Q: The target is the KEOPS complex Pcc1-like subunit from Metallosphaera: MIQRIRLEISTENPSEILNAIQVDNVELPEGMTIKMKENEKGVEIIVEMRYTDPRSILTLRNTVDEILEHVEMLERVLKSDSKL

The starting design is a 93-residue minibinder: SQNVVFPADAELVRIEMVVIEEEPGMSEETKQAIKREFENLYEKLLRLRTFRIEKFEIELLENGVKLTLTVLGVREGTMEAQRELEKVLFRIQ

Computed backbone of the complex, before any changes:
């Protein structure tokens, strides 16, 4: 089975988000790939997983949730810093 | 018909989920069973009000079934849609 998740994130800080997420991509589970790029509206992140074990399904969802949580946290920090 | 309203200042994300379930020699009976599971998923997702469904497409392949599901929502809502898909993927495994 192959599962691909494409995230489209609207942001005013695309470079900051990409840089922070790339630093955290040191060790990926076997069979997972993550690709990221800027576009006109923000950031596109593609997470793809090839697996034969049903338990590996949870790995993709957890990765996507962690990425989105990290983006949400970074956006809060960046907005707070701009006010200082 | 789905009528989902988001807060004006909500940070929305769009998630496209593509699943390809393939194996050599998959029977037509198996393809129809998987398709039926994905159709049941659509009905469950329609009852949730935490995201908007922008695309739900089931494609029968020669040796498999492909689902494309696009949702728009806040993080927690889009993750709810992914959890429902995950439950289906466990059933068809």

How does it sit on the target?

A: Its first strand pairs with a target strand through backbone hydrogen bonds to I2, R4, R6 and E8. Its second helix lies along the target's helical surface, from P54 to E72. All structures and binding changes here are computed, not measured.

Q: What does M79R, in the binder's second helix, do?

A: It is predicted to diminish binding. Methionine rests against target R61, V64 and D65. Arginine keeps only D65, forming a salt bridge while binder R75 loses its own bridge to that residue. The mutant seems to give up packing merely to exchange one charge pair for another.

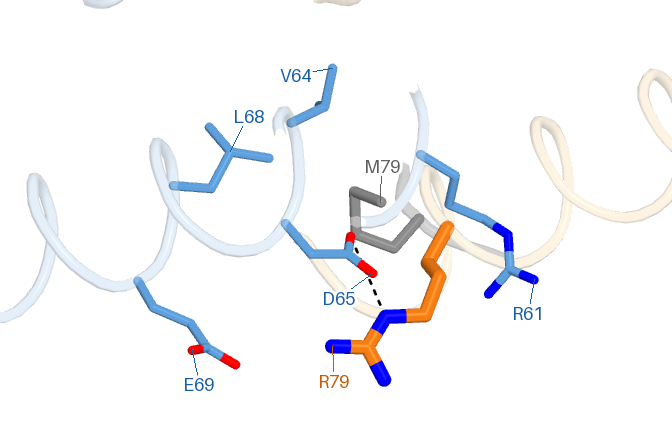
M79R near target R61, V64 and D65, with the old side chain gray, the new one orange and target residues blue. Throughout, dashed lines are the polar contacts of just the one model drawn; the text counts only contacts that most of the models share.

Q: And R14W/E86W, in the strand and the helix?

A: The predicted effect is strongly negative. In the parent, binder R14 forms a salt bridge with target E8, and binder E86 with target R61. Tryptophan can make neither, but the mutant cannot be placed reliably, so its contacts and each edit's share of the harm are unknown.

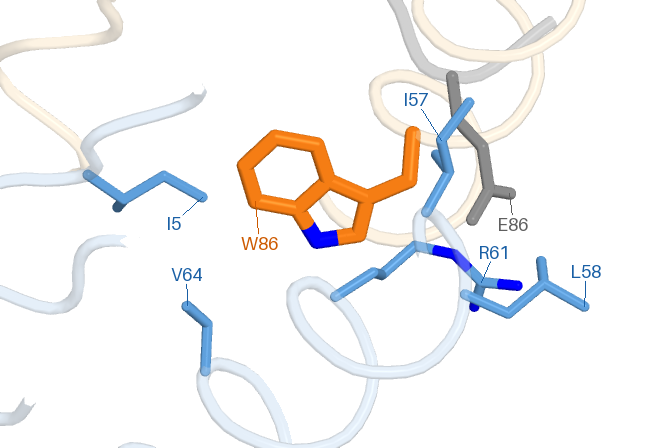
E86W, with the mutant overlaid on the parent's pose, near target I57, L58 and R61.

Q: What about I15A/M17F, both in the first strand?

A: This pair is predicted to boost binding and becomes the parent. Alanine only grazes target L7, where isoleucine was packed, while phenylalanine keeps methionine's contact with target I5. Binder V13 gains target L7 and I9, and binder T78 gains target L68, though the helix loses contact with target I5 and L58. A smaller side chain beside a larger one may let the strand settle differently, but neither edit can be credited alone.

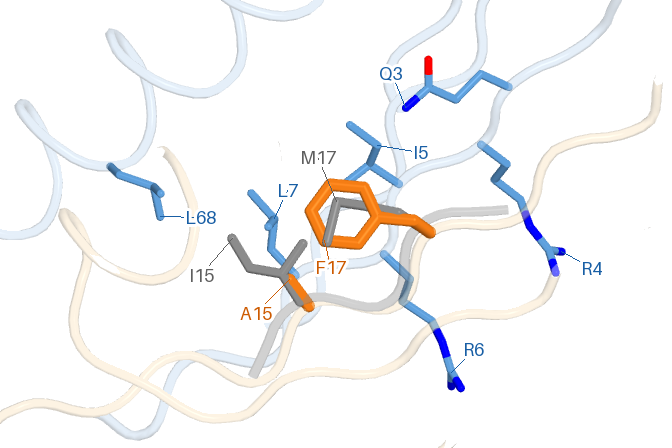
I15A/M17F beside target I5, R6 and L7.

Q: How does F90R fare, near the helix's end?

A: It is predicted to be tolerated, and the parent stays. Phenylalanine lies against target P54 and I57, whereas arginine only brushes them and L58. Close aromatic packing here appears dispensable.

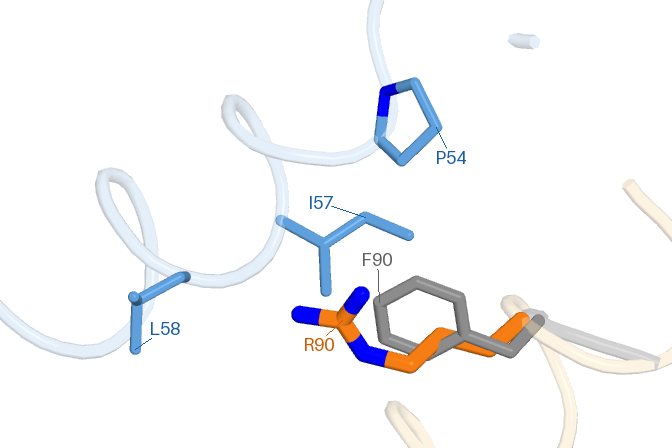
F90R near target P54, I57 and L58.

Q: And next door, L89Y?

A: The predicted effect is neutral, so leucine stays. Tyrosine preserves leucine's contact with target M1 and also reaches P54 and I57, while binder I92 loses target M1. There seems to be room for a ring, without a net benefit.

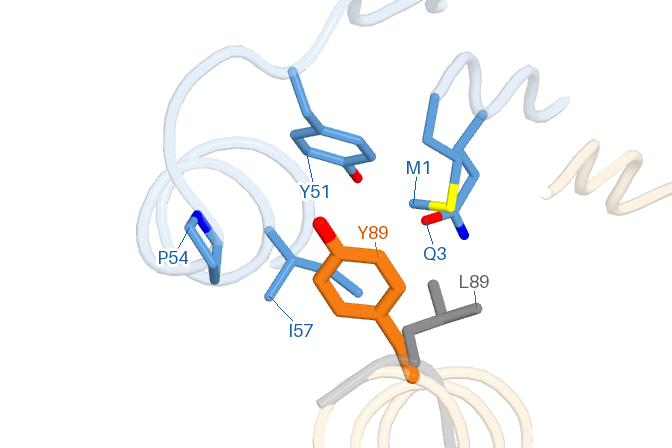
L89Y near target M1, P54 and I57.

Q: What happens with E16Y/Q93V, in the strand and at the C-terminus?

A: They are expected to reduce affinity sharply. Binder E16 holds target R6 by backbone hydrogen bonding and a salt bridge, and binder Q93 touches target M1 and P54. Losing the charge pair is a plausible cause, but the mutant has no dependable modelled position and the edits are not separated.

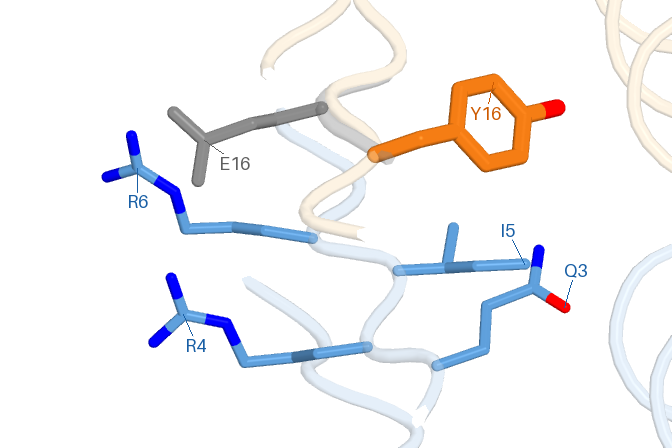
E16Y, with the mutant superimposed on the parent's pose, near target R4 and R6.

Q: How about E11D/E86R, in a loop and the helix?

A: This mutant is predicted to be severely damaging. The parent has salt bridges from binder E11 to target K79 and from binder E86 to target R61. Aspartate shortens the first acid, and arginine would bring a positive charge toward R61. Repulsion is only a guess, because the mutant's placement is uncertain and either edit could contribute.

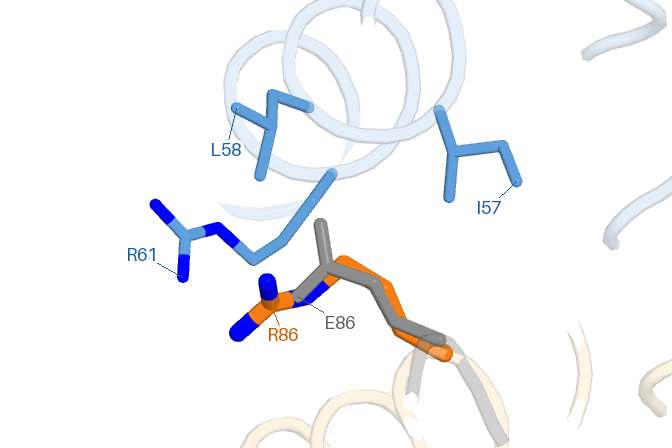
E86R near target I57, L58 and R61.

Q: What does R83Q do in the helix?

A: Predicted binding is essentially unchanged, and the edit is not kept. Arginine skims target R61, and glutamine sits more closely against it. Removing a positive charge near that arginine might seem helpful, but brings no evident gain.

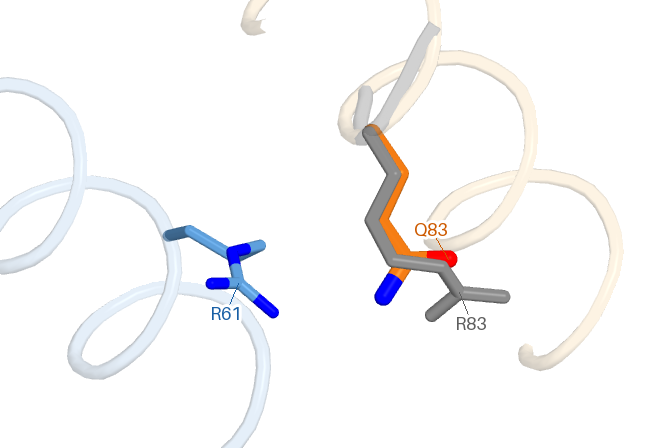
R83Q beside target R61.

Q: Back at position 79, what about M79E?

A: The predicted effect is negative. Methionine's packing against target R61, V64 and D65 gives way to an acid near the acidic D65. Binder R75 again loses its bridge to D65, and binder V13 loses target L7 and I9. Since either charge does worse here, the site probably prefers an uncharged, hydrophobic side chain.

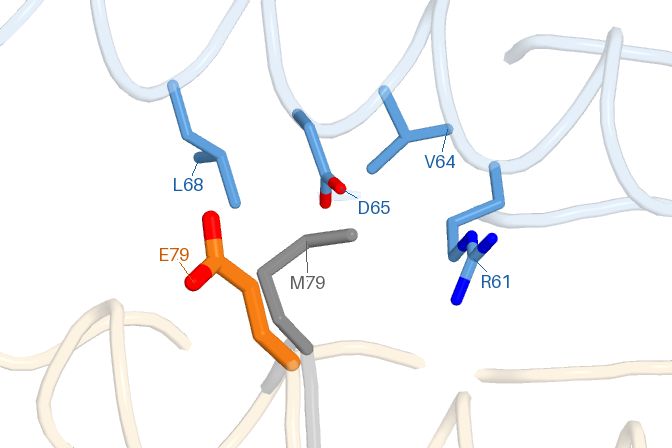
M79E near target R61, V64 and D65.

Q: And L89G?

A: It is predicted to diminish binding greatly. Leucine's contact with target M1 disappears, glycine finds no lasting replacement, and binder I92 also loses M1. The tolerated tyrosine costs that I92 contact too, so the likelier causes are the missing bulk at 89 and glycine's tendency to destabilize helices.

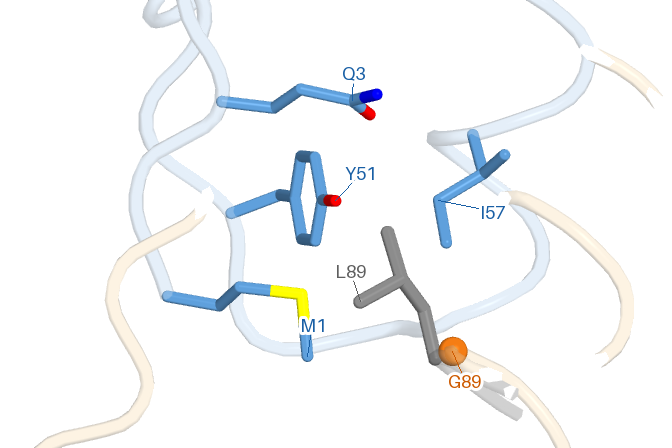
L89G near target M1, Q3 and I57.

Q: What comes of R75L/R83A, both in the helix?

A: A large reduction in affinity is expected. Leucine still touches target L68 and E72 but cannot make arginine's salt bridges to D65 and E72. Binder position 83 remains only marginally in contact with target R61, and binder M79 loses R61. Because R83Q is tolerated, the lost bridges are the stronger suspect, although R75L is not examined alone.

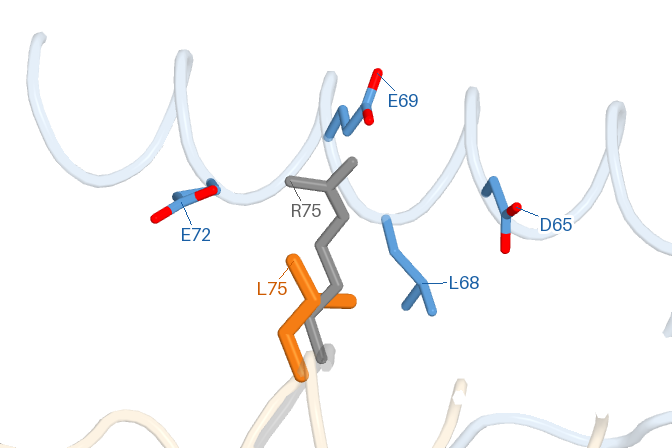
R75L among target D65, L68, E69 and E72.

Q: What about E86L by itself?

A: It is predicted to be highly damaging. Leucine lies against target I57 and R61 as glutamate does, but the salt bridge to R61 is gone. Binder V19, L89 and I92 also lose target M1. This single edit suggests that packing cannot replace the negative charge, which fits the double mutants carrying tryptophan or arginine here.

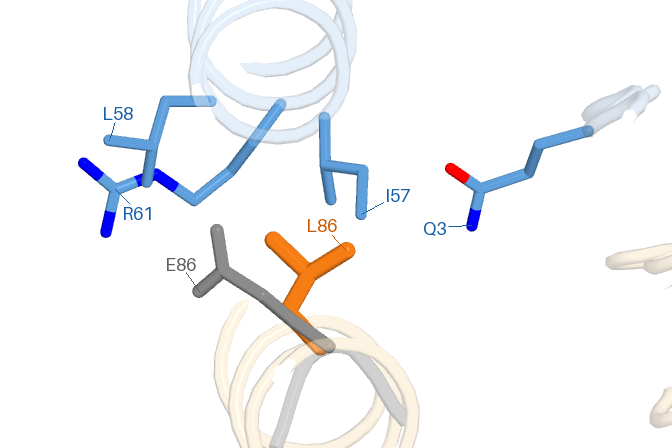
E86L beside target I57 and R61.

Q: How does T78V fare, in the same helix?

A: It is predicted to be advantageous and is carried forward. Both side chains touch target L68. Valine replaces threonine's hydroxyl with a methyl group, probably giving that leucine a more suitable nonpolar neighbor of similar shape.

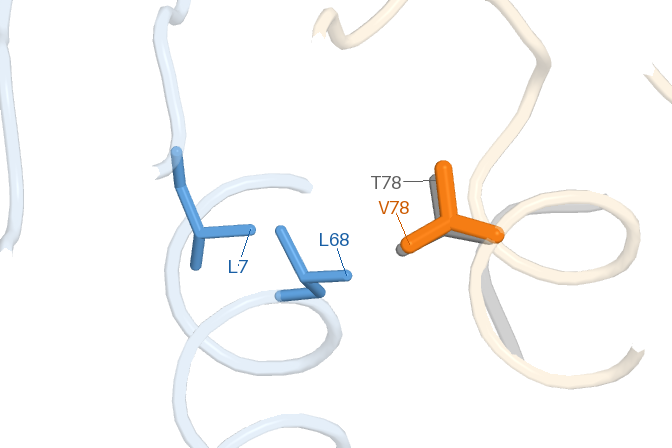
T78V near target L7 and L68.

Q: And E21K, in the first strand?

A: It is expected to enhance affinity, so it joins the parent. Glutamate and lysine both rest against target M1, and the contacts do not explain why the charge reversal helps.

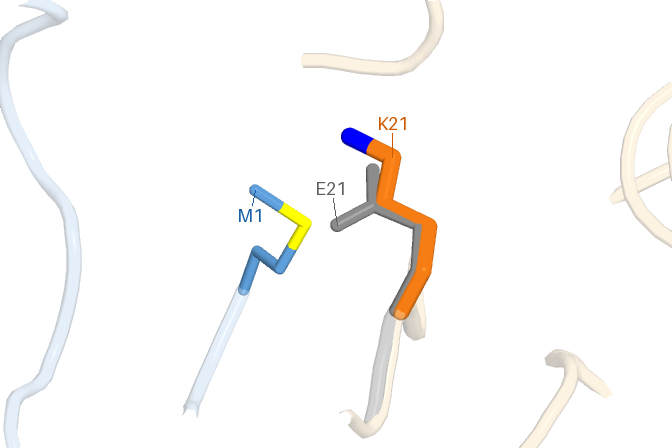
E21K beside target M1.

Q: What does V13L do, at the strand's other end?

A: It is predicted to be tolerated, with valine retained. Valine touches target L7, I9 and L68. Leucine keeps only L68, which binder V78 then loses. The larger hydrophobic side chain thus shifts the packing with no clear gain or cost.

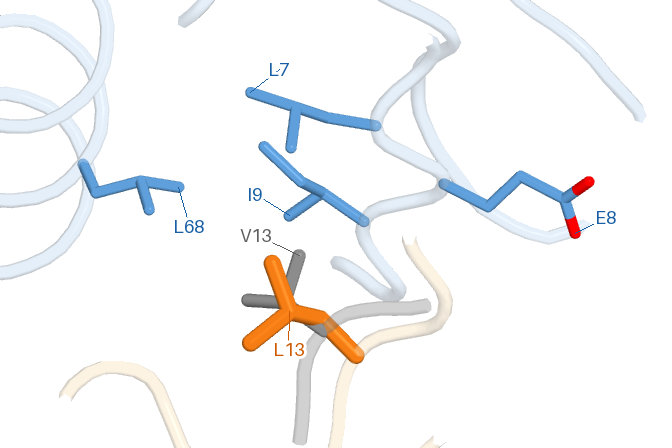
V13L near target L7, I9 and L68.

Q: And V18E, in the same strand?

A: Little change in affinity is expected, and valine stays. Glutamate preserves the backbone hydrogen bonding to target R4 and adds packing and a salt bridge with it. The new attraction may only offset the cost of drawing both charges away from water.

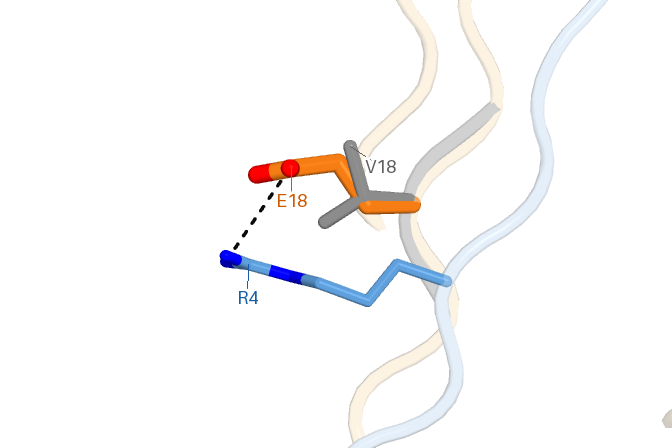
V18E beside target R4.

Q: Which design is best overall?

A: The one carrying I15A/M17F/E21K/T78V, which has a confidently modelled interface and is predicted to bind far better than the start: SQNVVFPADAELVRAEFVVIKEEPGMSEETKQAIKREFENLYEKLLRLRTFRIEKFEIELLENGVKLTLTVLGVREGVMEAQRELEKVLFRIQ

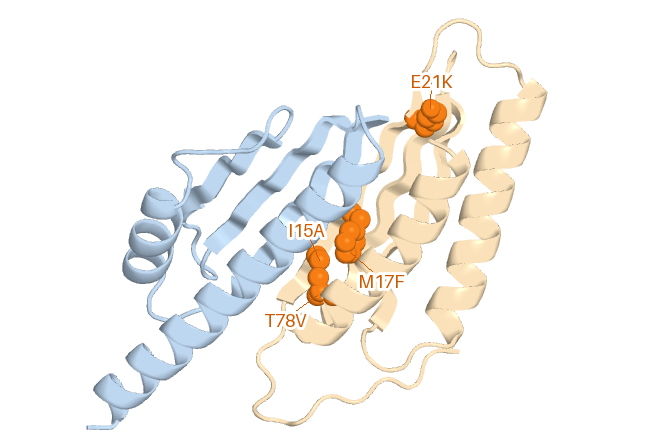
The final complex, with the target pale blue, the binder pale orange and side chains that differ from the start as orange spheres.

Q: So what does this target want from a binder?

A: The predictions favor a strand paired with the target's backbone from I2 to E8, beside a helix that combines charge pairs with hydrophobic packing. On that helix, they favor an acid at 86 for target R61, methionine at 79 against target V64, valine at 78 against target L68, and a substantial side chain such as leucine or tyrosine at 89 for target M1. On the binder's strand, they favor A15 together with F17, and K21.

Binder R75, facing target D65 and E72, and binder E16, facing target R6, also look worth keeping, though that evidence comes from double mutants. Binder positions 13, 18, 83 and 90 each accept the substitution tried. The predictions argue against either charge at 79, glycine at 89, and giving up the acid at 86.